The target, a cupin type-2 domain-containing protein, poses a problem of mixed chemistry. Its strands present aromatic and aliphatic side chains alongside charged ones, so a binder must cover a greasy surface while giving nearby polar groups suitable partners.

Target sequence: MKTFKMISISLLGLFLALSANVRAQDPITAAPNVYKKVILDNDKVRVMQVEFAPGDVAPWHSHPDHFAYALTDGKLEITDKDKSPVVAEIKAGEALFLNATTHMAKNIGETTLKMIVTELKATKKN

The binder is an antibody Fv, starting from: VH: EVQLVQSGAEVKKPGASVKVSCKASGYNFTKYIMHWVRQAPGQGLEWIGGIFPGIDLAVYRRKFQGRVTMTADTSTSTVYMELSSLRSEDTAVYYCARLFPFTENDVWGQGTLVTVSS VL: DVQVTQSPSSLSASVGDRVTITCRSSQSYNFSGDDNFLSWYLHKPGKAPQLLIYEVSTRASGVPDRFSGSGSGTDFTLTISSLQPEDFATYYCMQDYPFTFTFGQGTKVEIK

All structures and binding effects here come from computer modelling, not from measurement. Binder residues are marked heavy or light, and numbering runs sequentially along each chain.

## Candidate 1: heavy Lys31

In CDR-H1, heavy Lys31 makes a backbone-to-backbone hydrogen bond with target Ala95. What follows from changing lysine 31 to tyrosine?

Result: Predicted binding is reduced, and the starting design remains the parent sequence, the best so far. The variant has no reliable modelled pose. Tyrosine could make the same backbone bond, so that contact alone does not explain the loss.

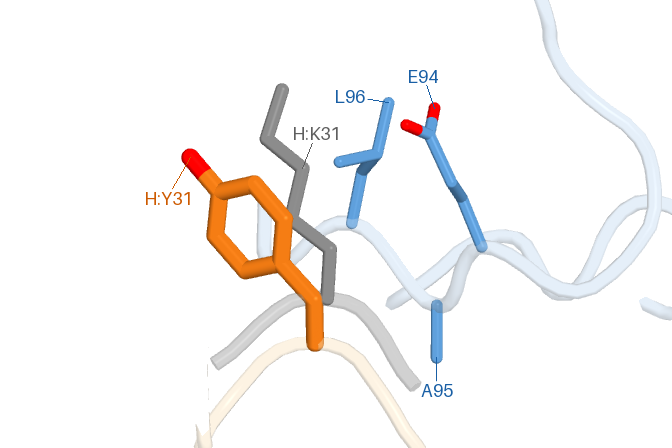
Heavy lysine 31 to tyrosine near target Glu94, Ala95 and Leu96, with the old side chain gray, the new one orange and target residues blue. Dashes in these pictures mark polar contacts in a single prediction; the description keeps to bonds found in a majority of the models.

## Candidate 2: light Asn30

Light Asn30, in CDR-L1, only grazes target Gln49. Does changing asparagine 30 to threonine matter?

Result: The substitution is predicted to boost binding and joins the parent sequence. Threonine makes equally little contact, so its branched side chain may act by steadying the loop.

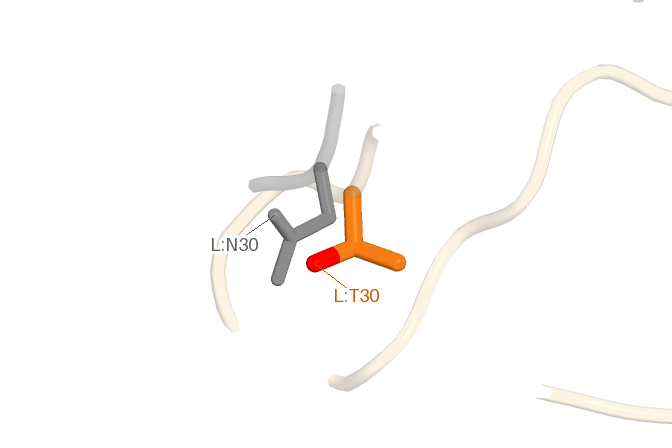
Light asparagine 30 to threonine, with no target residue near enough to draw.

## Candidate 3: heavy Phe100

Heavy Phe100, in CDR-H3, rests against target Gly93. What is the effect of changing phenylalanine 100 to threonine?

Result: This is a predicted gain, and it is carried forward. Threonine still meets target Gly93, while heavy Lys31 loses a contact with target Leu96. A smaller residue may fit more comfortably against the glycine's backbone.

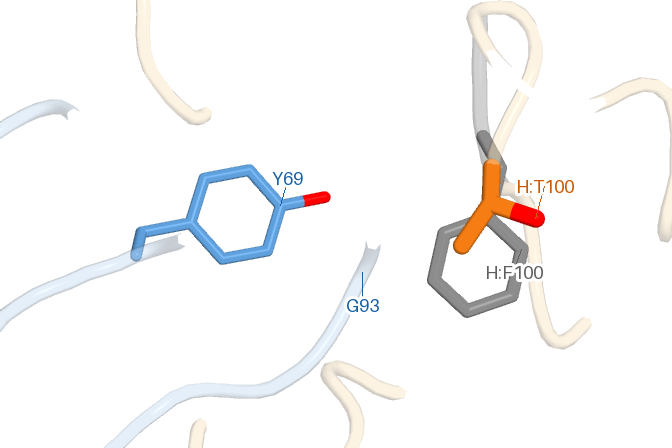
Heavy phenylalanine 100 to threonine, beside target Tyr69 and Gly93.

## Candidate 4: light Ser32

Light Ser32, in CDR-L1, hydrogen-bonds to target Glu51 through both backbone and side chain. How does changing serine 32 to lysine fare beside this acid?

Result: The predicted loss is large, and serine stays. No dependable pose emerges. Despite its complementary charge, lysine is probably too long to reproduce serine's close hydrogen bonding.

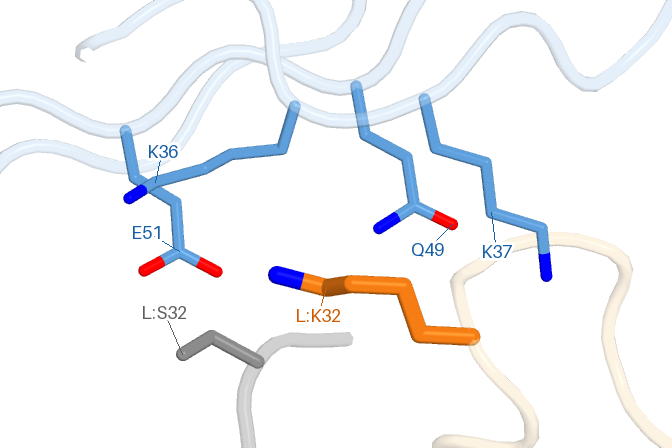
Light serine 32 to lysine, laid onto the parent's pose, with target Lys36, Lys37, Gln49 and Glu51.

## Candidate 5: light Thr30

Light Thr30 just brushes target Gln49. What happens on changing threonine 30 to tyrosine?

Result: The candidate is a far poorer predicted binder, so threonine is kept. Its placement on the target is uncertain, but a bulky ring may disturb a loop that accommodates the smaller asparagine and threonine.

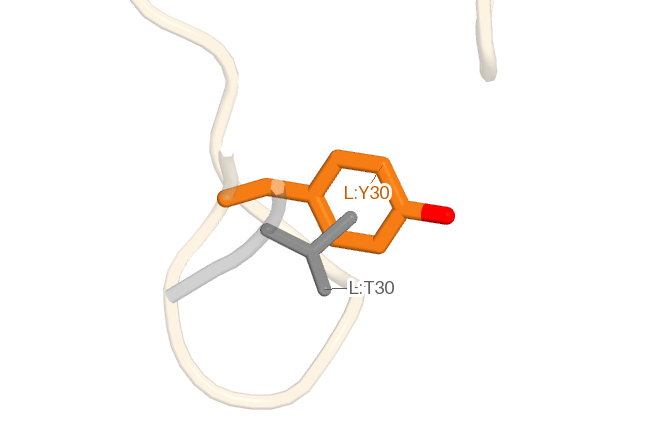
Light threonine 30 to tyrosine, with no target residue within drawing range.

## Candidate 6: heavy Lys31

In the current parent sequence, heavy Lys31 lies against target Glu94 and keeps its backbone bond to target Ala95. What does changing lysine 31 to serine do?

Result: It is predicted to diminish binding sharply and is not retained. The backbone bond survives, but the contact with target Glu94 disappears. Lysine's reach and positive charge probably both suit this acidic neighbour, and neither serine nor tyrosine offers that combination.

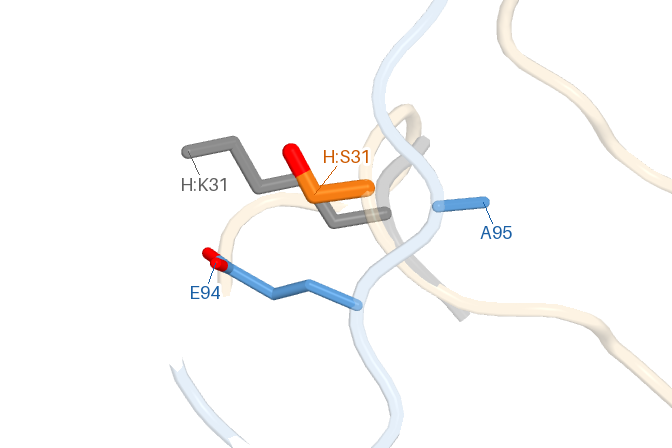
Heavy lysine 31 to serine, next to target Glu94 and Ala95.

## Candidate 7: light Phe31

Light Phe31, in CDR-L1, nestles among target Gln49, Val50, Glu51, Leu71, Lys114 and Ile116. How does this partly polar patch respond to changing phenylalanine 31 to glutamine?

Result: Predicted binding is greatly reduced, and the parent sequence stands. With no trustworthy pose, the reason is an inference: the ring covers hydrophobic residues and the carbon stems of polar ones, which flexible, polar glutamine would do poorly.

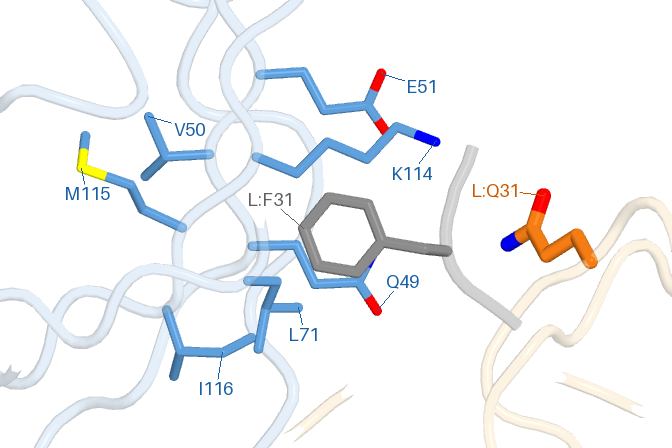
Light phenylalanine 31 to glutamine, overlaid on the parent's pose, among target residues including Gln49, Glu51, Leu71 and Ile116.

## Candidate 8: light Tyr29

Light Tyr29, also in CDR-L1, contacts target Ile39. What comes of changing tyrosine 29 to phenylalanine, which removes the hydroxyl?

Result: The substitution is predicted to be beneficial and is adopted. The ring now lies against target Ile116. A wholly nonpolar side chain plausibly suits these isoleucines better.

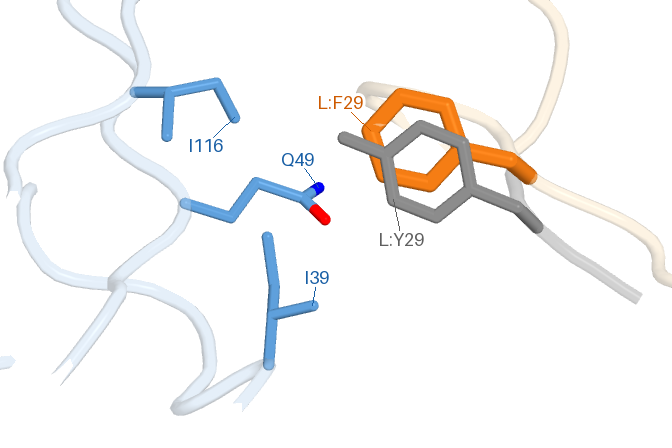
Light tyrosine 29 to phenylalanine, with target Ile39, Gln49 and Ile116.

## Candidate 9: heavy Lys31

Heavy Lys31 still touches target Glu94 and bonds to the backbone of target Ala95. With light Phe29 in place, how does changing heavy lysine 31 to serine fare?

Result: There is again a predicted loss, though less severe, and lysine remains. Serine once more keeps only the backbone bond, which supports a role for the lysine side chain.

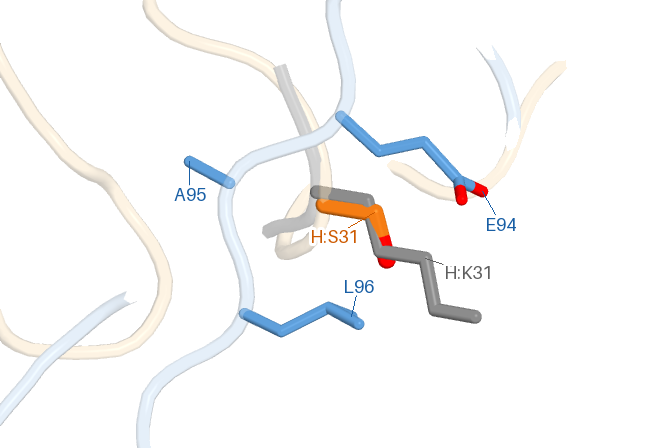
Heavy lysine 31 to serine, alongside target Glu94, Ala95 and Leu96.

## Candidate 10: light Phe31

Light Phe31 now sits against target Gln49, Glu51, Leu71 and Lys114. What does changing phenylalanine 31 to glutamine do in this parent sequence?

Result: It is predicted to be strongly deleterious and is discarded. Again no well-defined pose is found. Nearby light Phe29 apparently cannot make up for the missing ring.

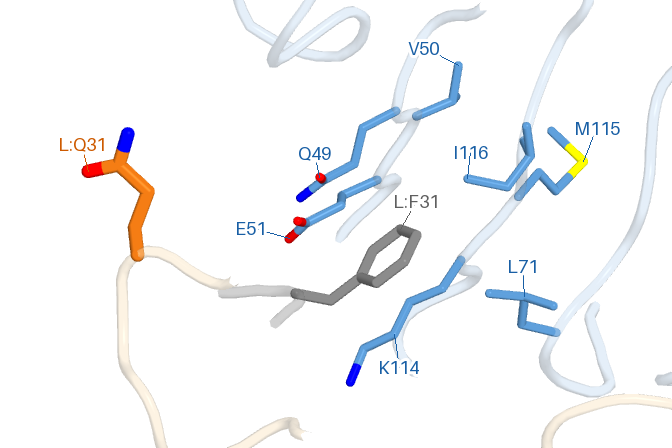
Light phenylalanine 31 to glutamine, placed on the parent's pose, near target residues including Gln49, Glu51, Leu71 and Lys114.

## Candidate 11: light Asp96

Light Asp96, in CDR-L3, has no consistent contact with the target. What follows from changing aspartate 96 to phenylalanine?

Result: Predicted binding is improved, and this candidate becomes the parent sequence. The new ring reaches target Ile116. The likely benefit is added hydrophobic packing, perhaps helped by removing a charge near a greasy surface.

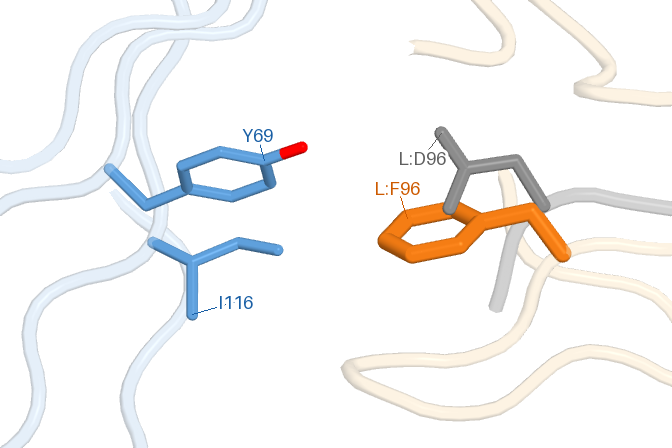
Light aspartate 96 to phenylalanine, with target Tyr69 and Ile116.

## Candidate 12: heavy Gly54

Heavy Gly54, in CDR-H2, makes no lasting contact with the target. Does changing glycine 54 to alanine have an effect?

Result: The candidate is a better predicted binder, and alanine is kept, although it too lacks a steady contact. Elsewhere, light Pro98 gains a contact with target Ile39, heavy Phe102 loses one with target Ala92, and light Thr30 loses a backbone hydrogen bond to target Gln49. These shifts do not clearly explain the gain; alanine may stiffen the loop.

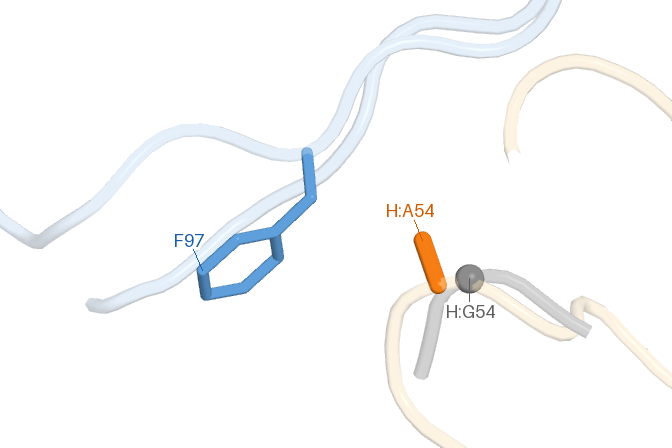
Heavy glycine 54 to alanine, near target Phe97.

## Candidate 13: light Asp35

Light Asp35, in CDR-L1, forms a salt bridge with target Lys114. What happens on changing aspartate 35 to serine?

Result: Predicted binding is essentially unchanged, and the parent sequence keeps aspartate. Serine hydrogen-bonds to the same lysine, suggesting that an uncharged polar partner suffices.

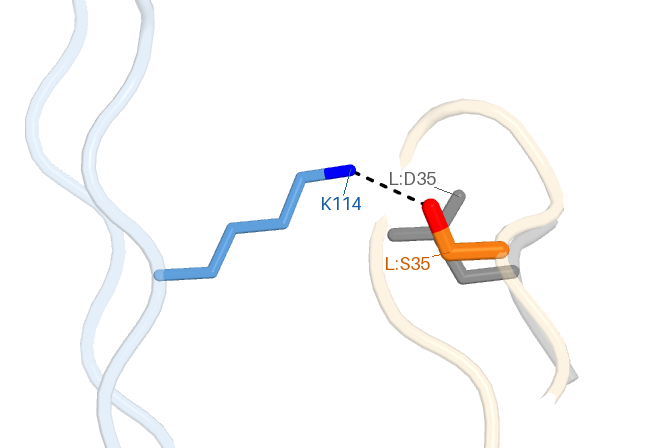
Light aspartate 35 to serine, beside target Lys114.

## Candidate 14: heavy Phe52

Heavy Phe52, in CDR-H2, presses against target Phe67, Ala95, Leu96 and Phe97. What is the effect of changing phenylalanine 52 to tyrosine?

Result: The substitution is predicted to be about neutral and is not carried forward. Tyrosine adds a hydrogen bond to the backbone of target Phe97 but loses touch with target Leu96. Heavy Phe102 regains target Ala92, while light Pro98 loses target Ile39. These changes may cancel, and the new bond may only repay the cost of stripping water from the hydroxyl.

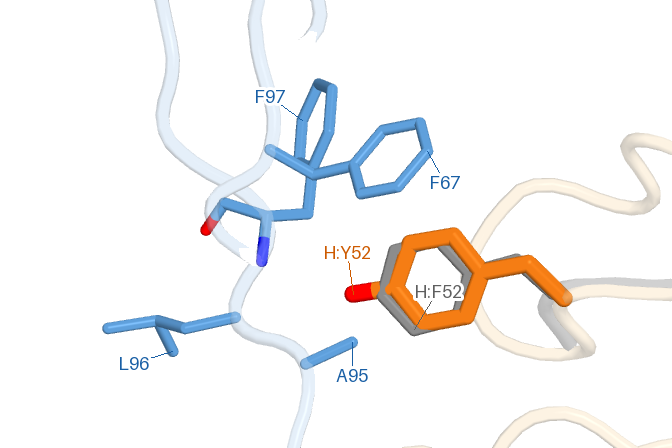
Heavy phenylalanine 52 to tyrosine, with target Phe67, Ala95, Leu96 and Phe97.

## The best design

The highest-ranked sequence is: VH: EVQLVQSGAEVKKPGASVKVSCKASGYNFTKYIMHWVRQAPGQGLEWIGGIFPAIDLAVYRRKFQGRVTMTADTSTSTVYMELSSLRSEDTAVYYCARLTPFTENDVWGQGTLVTVSS VL: DVQVTQSPSSLSASVGDRVTITCRSSQSFTFSGDDNFLSWYLHKPGKAPQLLIYEVSTRASGVPDRFSGSGSGTDFTLTISSLQPEDFATYYCMQFYPFTFTFGQGTKVEIK

It combines heavy Ala54 and Thr100 with light Phe29, Thr30 and Phe96. It is a far better predicted binder than the start, and its interface is modelled with confidence.

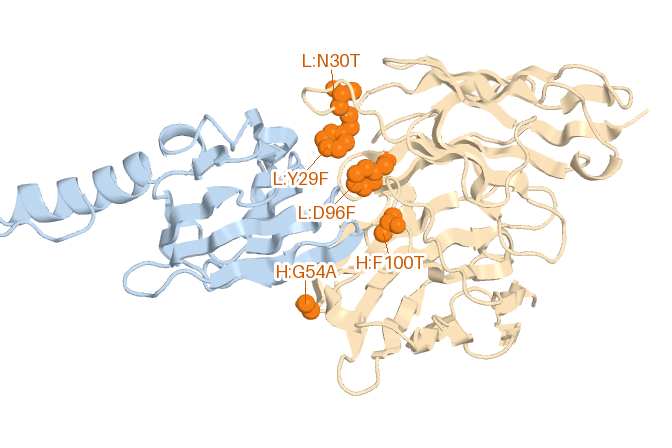
The whole final complex, with the target pale blue, the binder pale orange and side chains that differ from the start as orange spheres.

## What this target wants

The predictions favor nonpolar rings over the target's hydrophobic surface: light Phe31 by target Leu71, and light Phe29 and Phe96 by target Ile116. Heavy position 52 accepts phenylalanine or tyrosine against target Phe67 and Phe97. Heavy Phe102 and light Phe99 cover target Tyr69, though neither is varied here.

Among polar contacts, they favor light Ser32 at target Glu51, and heavy Lys31, which forms a salt bridge with target Glu94 in the final model. Either aspartate or serine at light 35 can partner target Lys114. Compact residues are preferred at light 30 and heavy 100, both threonine, and alanine outranks glycine at heavy 54.

The predictions argue against tyrosine at light 30, glutamine at light 31, lysine at light 32, and serine or tyrosine at heavy 31. On this surface, an opposite charge or an extra hydrogen bond does not by itself ensure better predicted binding.